The target was a TetR family transcriptional regulator from Dietzia.

Target sequence: MAILGLLVDDLLSEPLTTAGRLDRLFADVAATAAAAPVYFASLTGELERELAVPAVSAARTEQLTSTLVRLLTPGVAAGEVREDLPLRFLAQMVGSTYISVIRYWRESPDYDITLNSARASHFLTGALAPGTG

Starting minibinder: SLLDLDDILRRIIRAFDESSLSDDIRRYAREGAAIMKRQKLDRITKQQARKVVYFVYLQVHVSADLEGLELTEEDKQEIHDISMALLAQVRAMN

This is the structural model for those sequences.
Amino acid sequence: MAILGLLVDDLLSEPLTTAGRLDRLFADVAATAAAAPVYFASLTGELERELAVPAVSAARTEQLTSTLVRLLTPGVAAGEVREDLPLRFLAQMVGSTYISVIRYWRESPDYDITLNSARASHFLTGALAPGTG
Amino acid sequence: SLLDLDDILRRIIRAFDESSLSDDIRRYAREGAAIMKRQKLDRITKQQARKVVYFVYLQVHVSADLEGLELTEEDKQEIHDISMALLAQVRAMN
């Protein structure tokens, strides 16, 4: 969770759109898995063990949601993020998708993390976009 | 376009060595840098350089937890500030 906070702060320090931040967030997952697969698998395994403990899972989920609310907030002001759903709900969907991509990669030898990270970003960008603008 | 991994690692180590952080925290950063050096990547993209900074940042927190070293809120903030400064340097590289 600490590493996600640094990543989000890094992305917020650049003049990016919401779509750009999502692209970078998900591209970082794929690049990390490719560059240091043993380390990344070990790190995500420790995270998964933490999430198996209900009290720890609740605290970690809240940290993740709050961090991703920060990621999405500039996009709300810029008209890039839909306002018909609560921002915390949108952040929860981004966070759940991020964790799911990592989990599928760890569980499936054939999971193309590069392709599916790009798909996840594209999917979320569409889901977060304002209505029929 | 491509950056020199050894240059990035030296910058990371220097930033922690020049800080007010404890010798233990500085050692954790050096250990993270050593792990990245063993990946045998000589030339890296900016995206990969950002990942190196993220990795060392994480290694410091994980090592502190494993060794039972309590990071103060001031330590956590300084580690974060060092890391953000390094990320700014990476962004500025050509």

The structures and binding effects here are all model predictions, so experiments might tell a different story.

## Design 1: K51Q and L58V

Both swaps were in the binder's third helix. Lys51 had formed a salt bridge with target Asp28 and hydrogen bonds to its backbone and to Thr32, while Leu58 lay against target Ile3 and Leu43. Edited this way, the binder was predicted to bind more strongly, and it became the best design so far.

Gln51 gave up the lysine's polar bonds and rested against target Ala31, and the smaller Val58 kept both hydrophobic partners. These contacts don't explain the gain, and neither swap could be credited alone.

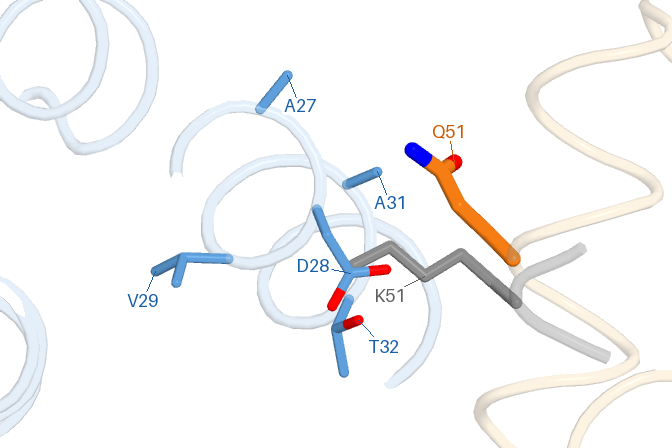
K51Q near target Asp28, Ala31 and Thr32, with the old side chain in gray, the new one in orange and target residues in blue. In every panel, a dashed line is a polar contact in that particular model; the text goes by what most predictions agree on, which may be fewer bonds.

## Design 2: F55T and L87K

Binder Phe55, in helix 3, had touched target Ala36 and Tyr39, and Leu87, in helix 4, had touched target Leu6 and Asp10. In this variant, the predicted hold on the target was far weaker than in the best design so far.

The complex was too uncertain to read new contacts from. Threonine offers much less nonpolar surface than phenylalanine, and lysine would bring a charge next to target Leu6, so either swap could have disrupted hydrophobic packing.

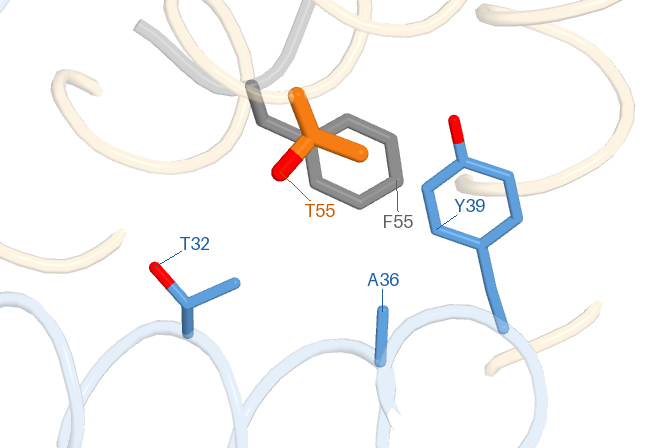
F55T beside target Thr32, Ala36 and Tyr39.

## Design 3: Q51H and Y54M

Binder Gln51 had rested against target Ala31. A turn along the helix, Tyr54 had contacted target Leu6, Leu7, Asp10 and Asp28, with a hydrogen bond to Asp10. Relative to the best design so far, the pair weakened the predicted association.

No reliable binding mode emerged. Methionine has neither tyrosine's flat ring nor its hydroxyl, which made Y54M a plausible cause, though the histidine could also have contributed.

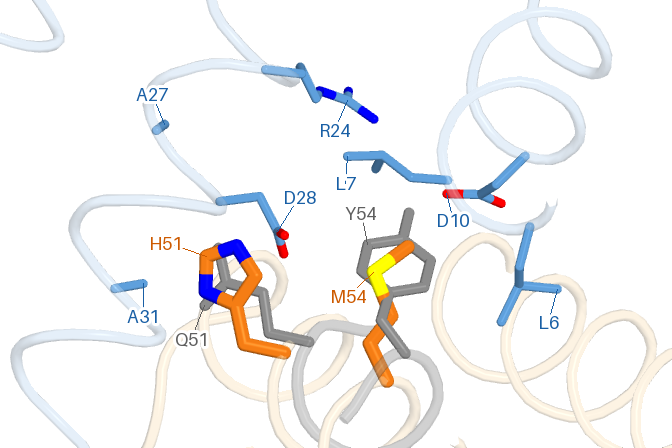
Y54M and Q51H with target Leu6, Leu7, Asp10, Asp28 and Ala31.

## Design 4: R50N

Binder Arg50, in helix 3, had made a salt bridge with target Glu14 while sitting near the similarly charged target Arg24. Predicted binding for R50N came out as a loss against the best design so far.

Asn50 only grazed target Asp10 and Arg24. A long, positive side chain probably suited this largely acidic area well enough to outweigh any repulsion from Arg24.

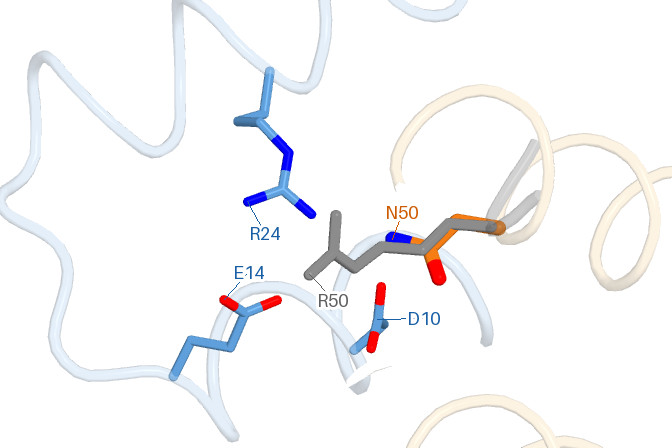
R50N among target Asp10, Glu14 and Arg24.

## Design 5: H80F

Binder His80, in helix 4, had been hydrogen-bonded to target Asp9. Judged against the best design so far, the H80F variant's modelled hold was looser.

Its placement on the target was uncertain. Phenylalanine keeps a ring but has no group to donate that hydrogen bond, so it likely left the aspartate without a partner.

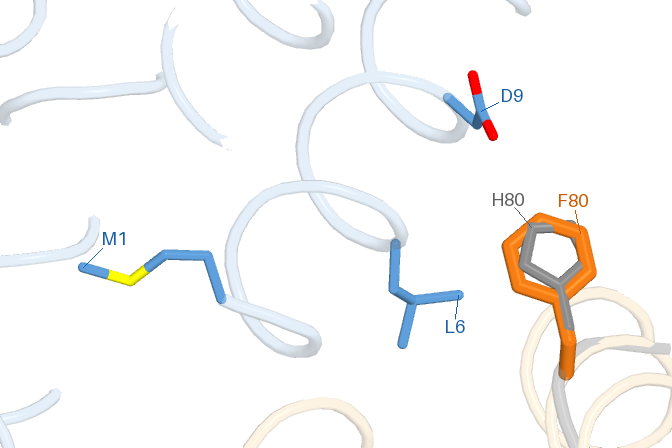
H80F next to target Leu6 and Asp9.

## Design 6: I35L and Q47T

Binder Ile35, in helix 2, had only brushed target Ala36 and Tyr39, and Gln47, in helix 3, had been in marginal contact with target Arg24. With both swaps in place, predicted binding stayed about level, and the best design so far was kept.

Leu35 skimmed target Tyr39 and Thr47 skimmed target Asp28, so both positions remained peripheral. Binder Arg50 traded its salt bridge with target Glu14 for bridges with Asp10 and Asp28, suggesting that it could use different acidic partners.

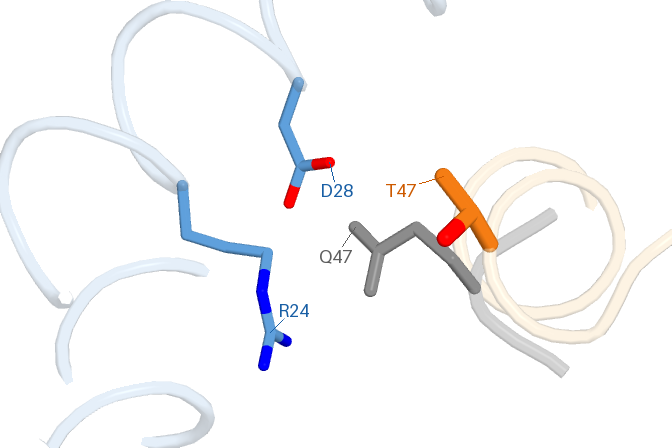
Q47T near target Arg24 and Asp28.

## Design 7: Y57K and V62L

In the binder's third helix, Tyr57 had leaned on target Leu6 and Val62 on target Leu43. With these swaps, the binder was expected to bind far less strongly than the best design so far.

The model could not settle on a complex. Lysine would replace an aromatic ring with a charge beside a hydrophobic patch, and leucine might crowd a spot that fitted valine, but the two effects could not be separated.

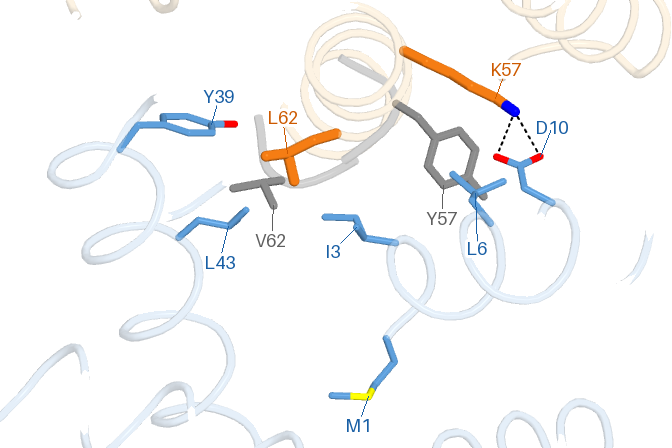
Y57K and V62L with target Ile3, Leu6, Tyr39 and Leu43.

## Design 8: F55Y and D65S

Binder Phe55 had sat against target Ala36 and Tyr39, and Asp65, further along helix 3, had been close to another negative charge, target Glu50. In this variant, the predicted hold was essentially unchanged, so neither swap was carried forward.

Tyr55 still met target Tyr39, while Ser65 made no consistent contact. Elsewhere, binder Gln51 gained a hydrogen bond to target Asp28, binder Tyr57 gained one to the backbone of target Ala2, and binder Arg50 lost its bridge to target Glu14. Keeping a ring at position 55 probably preserved the packing, and removing the repulsion at 65 brought no evident net benefit.

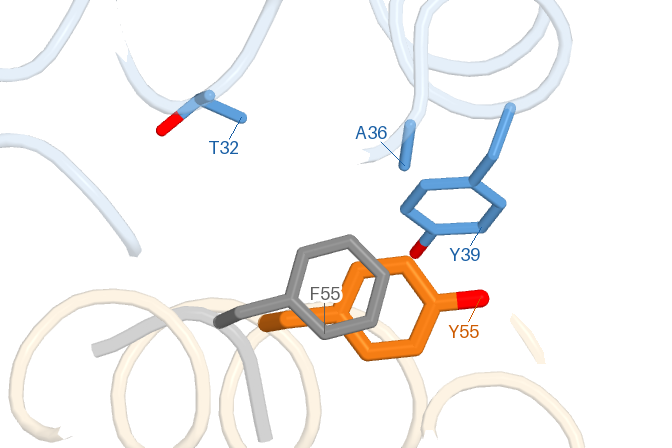
F55Y alongside target Thr32, Ala36 and Tyr39.

## Design 9: Y54M and H80Y

Binder Tyr54 had spanned target Leu6, Leu7, Asp10 and Asp28 and hydrogen-bonded to Asp10, while His80 had hydrogen-bonded to target Asp9. Relative to the best design so far, these swaps greatly weakened the computed association.

There was no trustworthy structure to inspect. Both variants carrying Y54M had now lost ground, which cast suspicion on removing that ring and hydroxyl, although each included another swap.

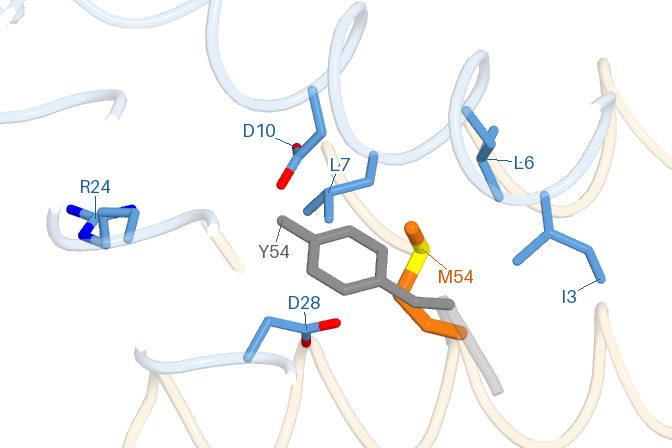
Y54M among target Leu6, Leu7, Asp10 and Asp28.

## Design 10: R91Y

Binder Arg91, near the end of helix 4, had formed a salt bridge with target Asp10 and a hydrogen bond with target Ser13. For binding, the prediction was a loss relative to the best design so far.

The variant could not be placed with confidence. Tyrosine can form hydrogen bonds but carries no positive charge, so losing the pairing with Asp10 was the likely cost.

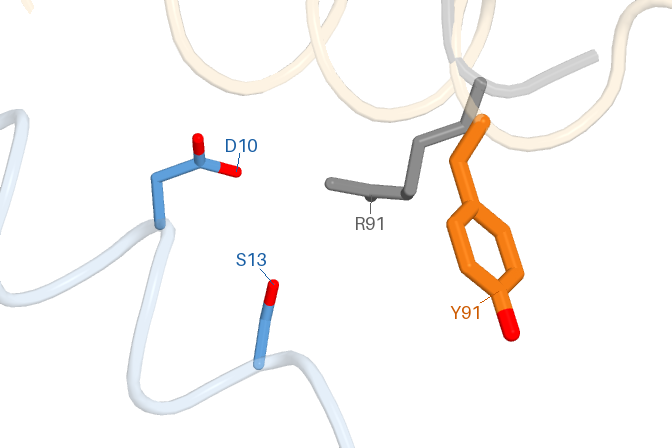
R91Y facing target Asp10 and Ser13.

## Design 11: Q39F and R50A

Binder Gln39, in helix 2, had touched target Ala35 and hydrogen-bonded to its backbone. Binder Arg50 had paired with target Glu14, close to target Arg24. Judged against the best design so far, this variant's predicted hold was looser.

The new contacts could not be established. Alanine removed the charge at position 50, as asparagine had in design 4, which may have been enough. Phenylalanine also could not make the backbone hydrogen bond, but its share was unclear.

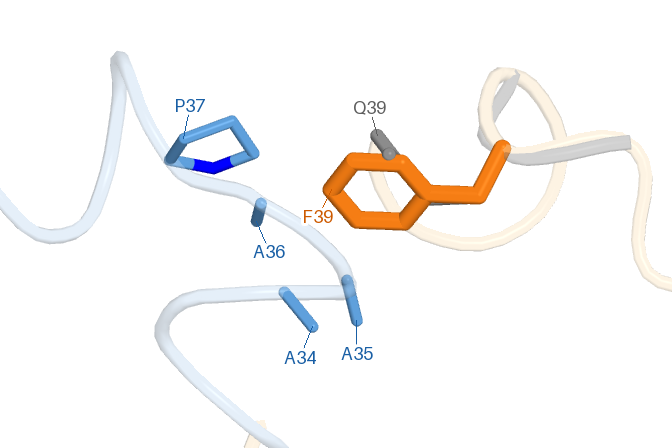
Q39F near target Ala34, Ala35 and Ala36, with the variant overlaid on the earlier design's pose.

## Design 12: H80Y

This time the swap at binder His80, the hydrogen-bond partner of target Asp9, was made alone. With H80Y in place, modelled binding stayed roughly level, and the best design so far stood.

Tyr80 kept a hydrogen bond to target Asp9 and also touched Leu6. Binder Tyr54 lost contact with that leucine, while binder Val62 reached target Tyr39. Since tyrosine was tolerated and phenylalanine was not, position 80 appeared to need a hydrogen-bond donor. The result also pointed to Y54M as the main problem in design 9.

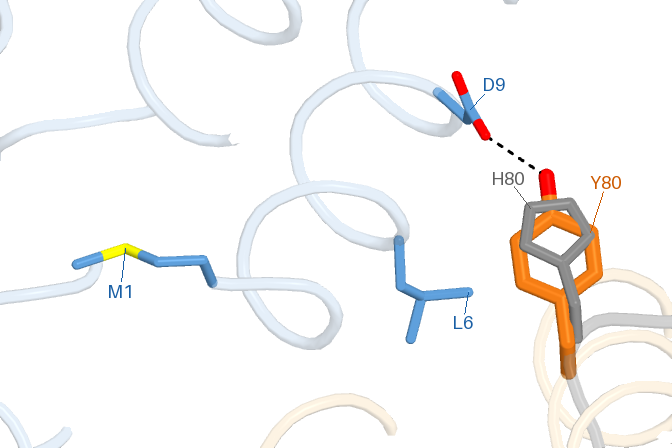
H80Y beside target Leu6 and Asp9.

## Design 13: Q59N

Binder Gln59, in helix 3, had lain against target Tyr39 and hydrogen-bonded to it. Shortened to asparagine here, the binder was predicted to bind more strongly, making this the best design so far.

Asn59 kept the hydrogen bond but no longer pressed against the tyrosine. The shorter amide may have made that bond with less flexibility to give up, though the contacts alone don't show why it helped.

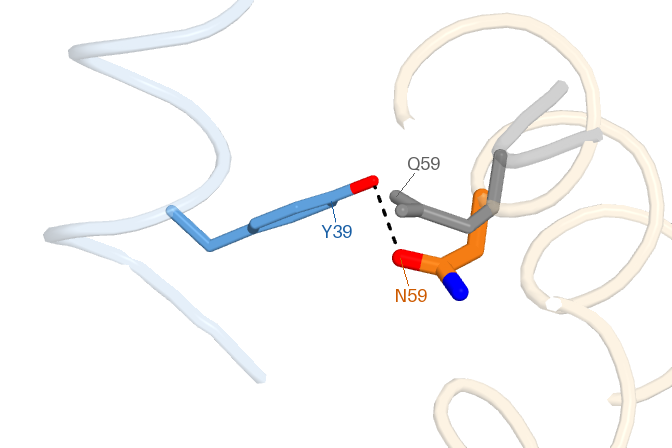
Q59N next to target Tyr39.

## Design 14: H80Y and L87Q

In the best design so far, binder His80 touched target Leu6 and hydrogen-bonded to Asp9, while Leu87 contacted target Leu6 and Asp10. In the variant with both swaps, the predicted hold was much weaker.

No dependable arrangement of the two proteins was found. H80Y had been tolerated alone, albeit before Q59N, so L87Q was the likelier cause. As with lysine in design 2, a polar side chain probably covered target Leu6 poorly.

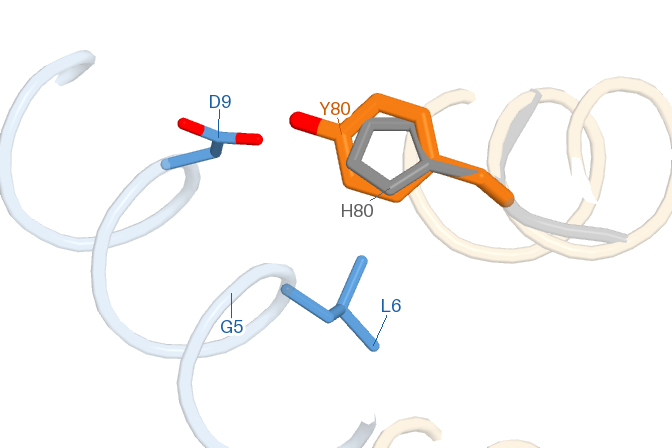
H80Y near target Leu6 and Asp9, with the variant superimposed on the earlier design's pose.

## Design 15: Q39K and V58L

Binder Gln39 had contacted target Ala35 and hydrogen-bonded to its backbone, and Val58 by now touched only target Ile3. Relative to the best design so far, the swaps strengthened the predicted association, and both were carried forward.

Lys39 stayed against target Ala35 without the hydrogen bond, and the restored Leu58 reached target Ile3, Tyr39 and Leu43. Binder Arg50 and Arg91 gained contact with target Arg24 and Glu14, respectively, and binder Asp65 no longer sat near target Glu50. Fuller hydrophobic packing at 58 might have helped, but design 1 had improved with the opposite swap, and neither was tried alone.

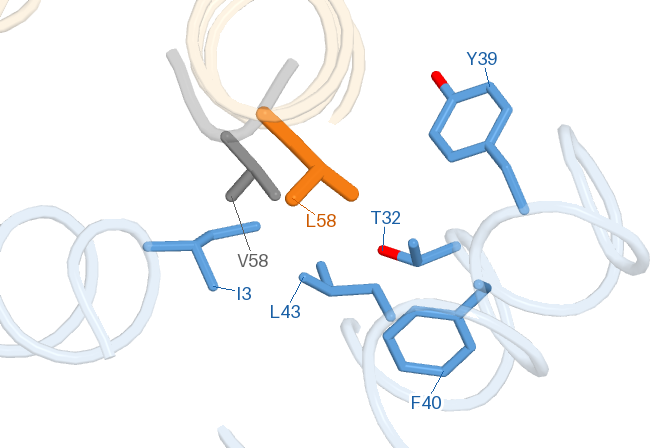
V58L among target Ile3, Tyr39 and Leu43.

## Design 16: Q47V and V62I

Binder Gln47 now lay against target Arg24 and hydrogen-bonded to it, and Val62 touched target Tyr39 and Leu43. Computed binding for this pair showed a large loss relative to the best design so far.

Val47 had no lasting contact with the target, and binder Arg50 stopped resting against target Arg24. Ile62 kept target Leu43 but exchanged Tyr39 for Leu47. The missing hydrogen bond or the extra bulk at 62 could have been responsible, the latter echoing design 7.

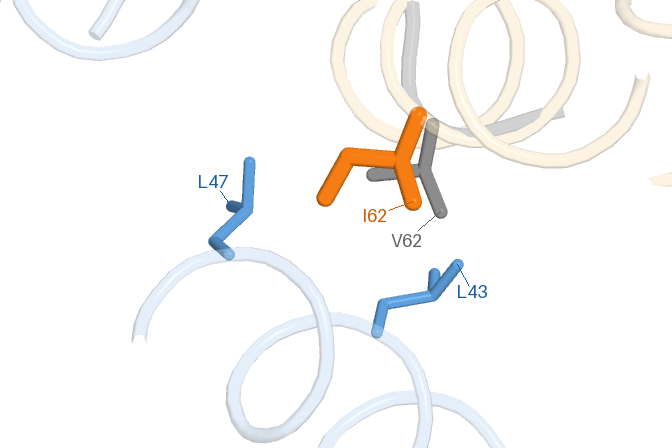
V62I near target Leu43 and Leu47, with the old binder overlaid on the new pose.

## What the predictions favor

The best overall was design 15, which differed from the start by Q39K, K51Q and Q59N. It was predicted to bind far better than the starting binder, with a confidently modelled interface.

Its sequence: SLLDLDDILRRIIRAFDESSLSDDIRRYAREGAAIMKRKKLDRITKQQARQVVYFVYLNVHVSADLEGLELTEEDKQEIHDISMALLAQVRAMN

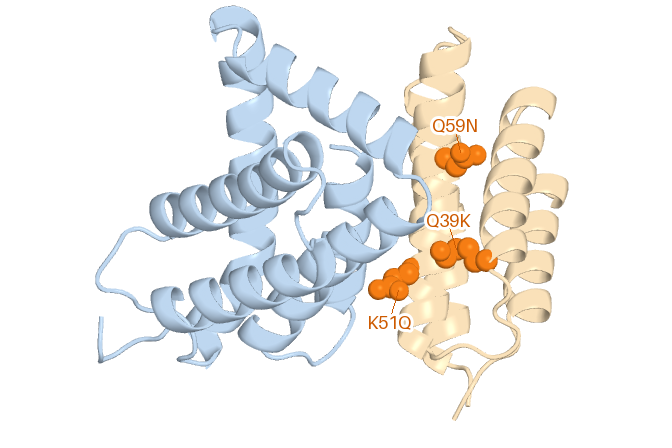
The whole final complex, with the target in pale blue, the binder in pale orange and side chains that differ from the start as orange spheres.

Binder helices 3 and 4 carried most of the interface. Over the target's hydrophobic patch of Ile3, Leu6, Leu7, Tyr39 and Leu43, the predictions favor aromatic rings at binder positions 54, 55 and 57, with leucine at 87, leucine or valine at 58, and valine at 62. Much of that evidence came from paired swaps, so the individual preferences are tentative.

Around the patch, they favor matched polar groups: arginines at binder positions 50 and 91 for target Glu14 and Asp10, the Tyr54 hydroxyl for target Asp10, histidine or tyrosine at 80 for target Asp9, and asparagine at 59 for target Tyr39. Binder Gln47, Gln51 and Lys39 belonged to the best design, though their separate contributions were never isolated.

The predictions argue against removing either arginine's charge or the donor at 80, and more tentatively against replacing the aromatic rings with nonaromatic side chains, making 87 polar or enlarging Val62.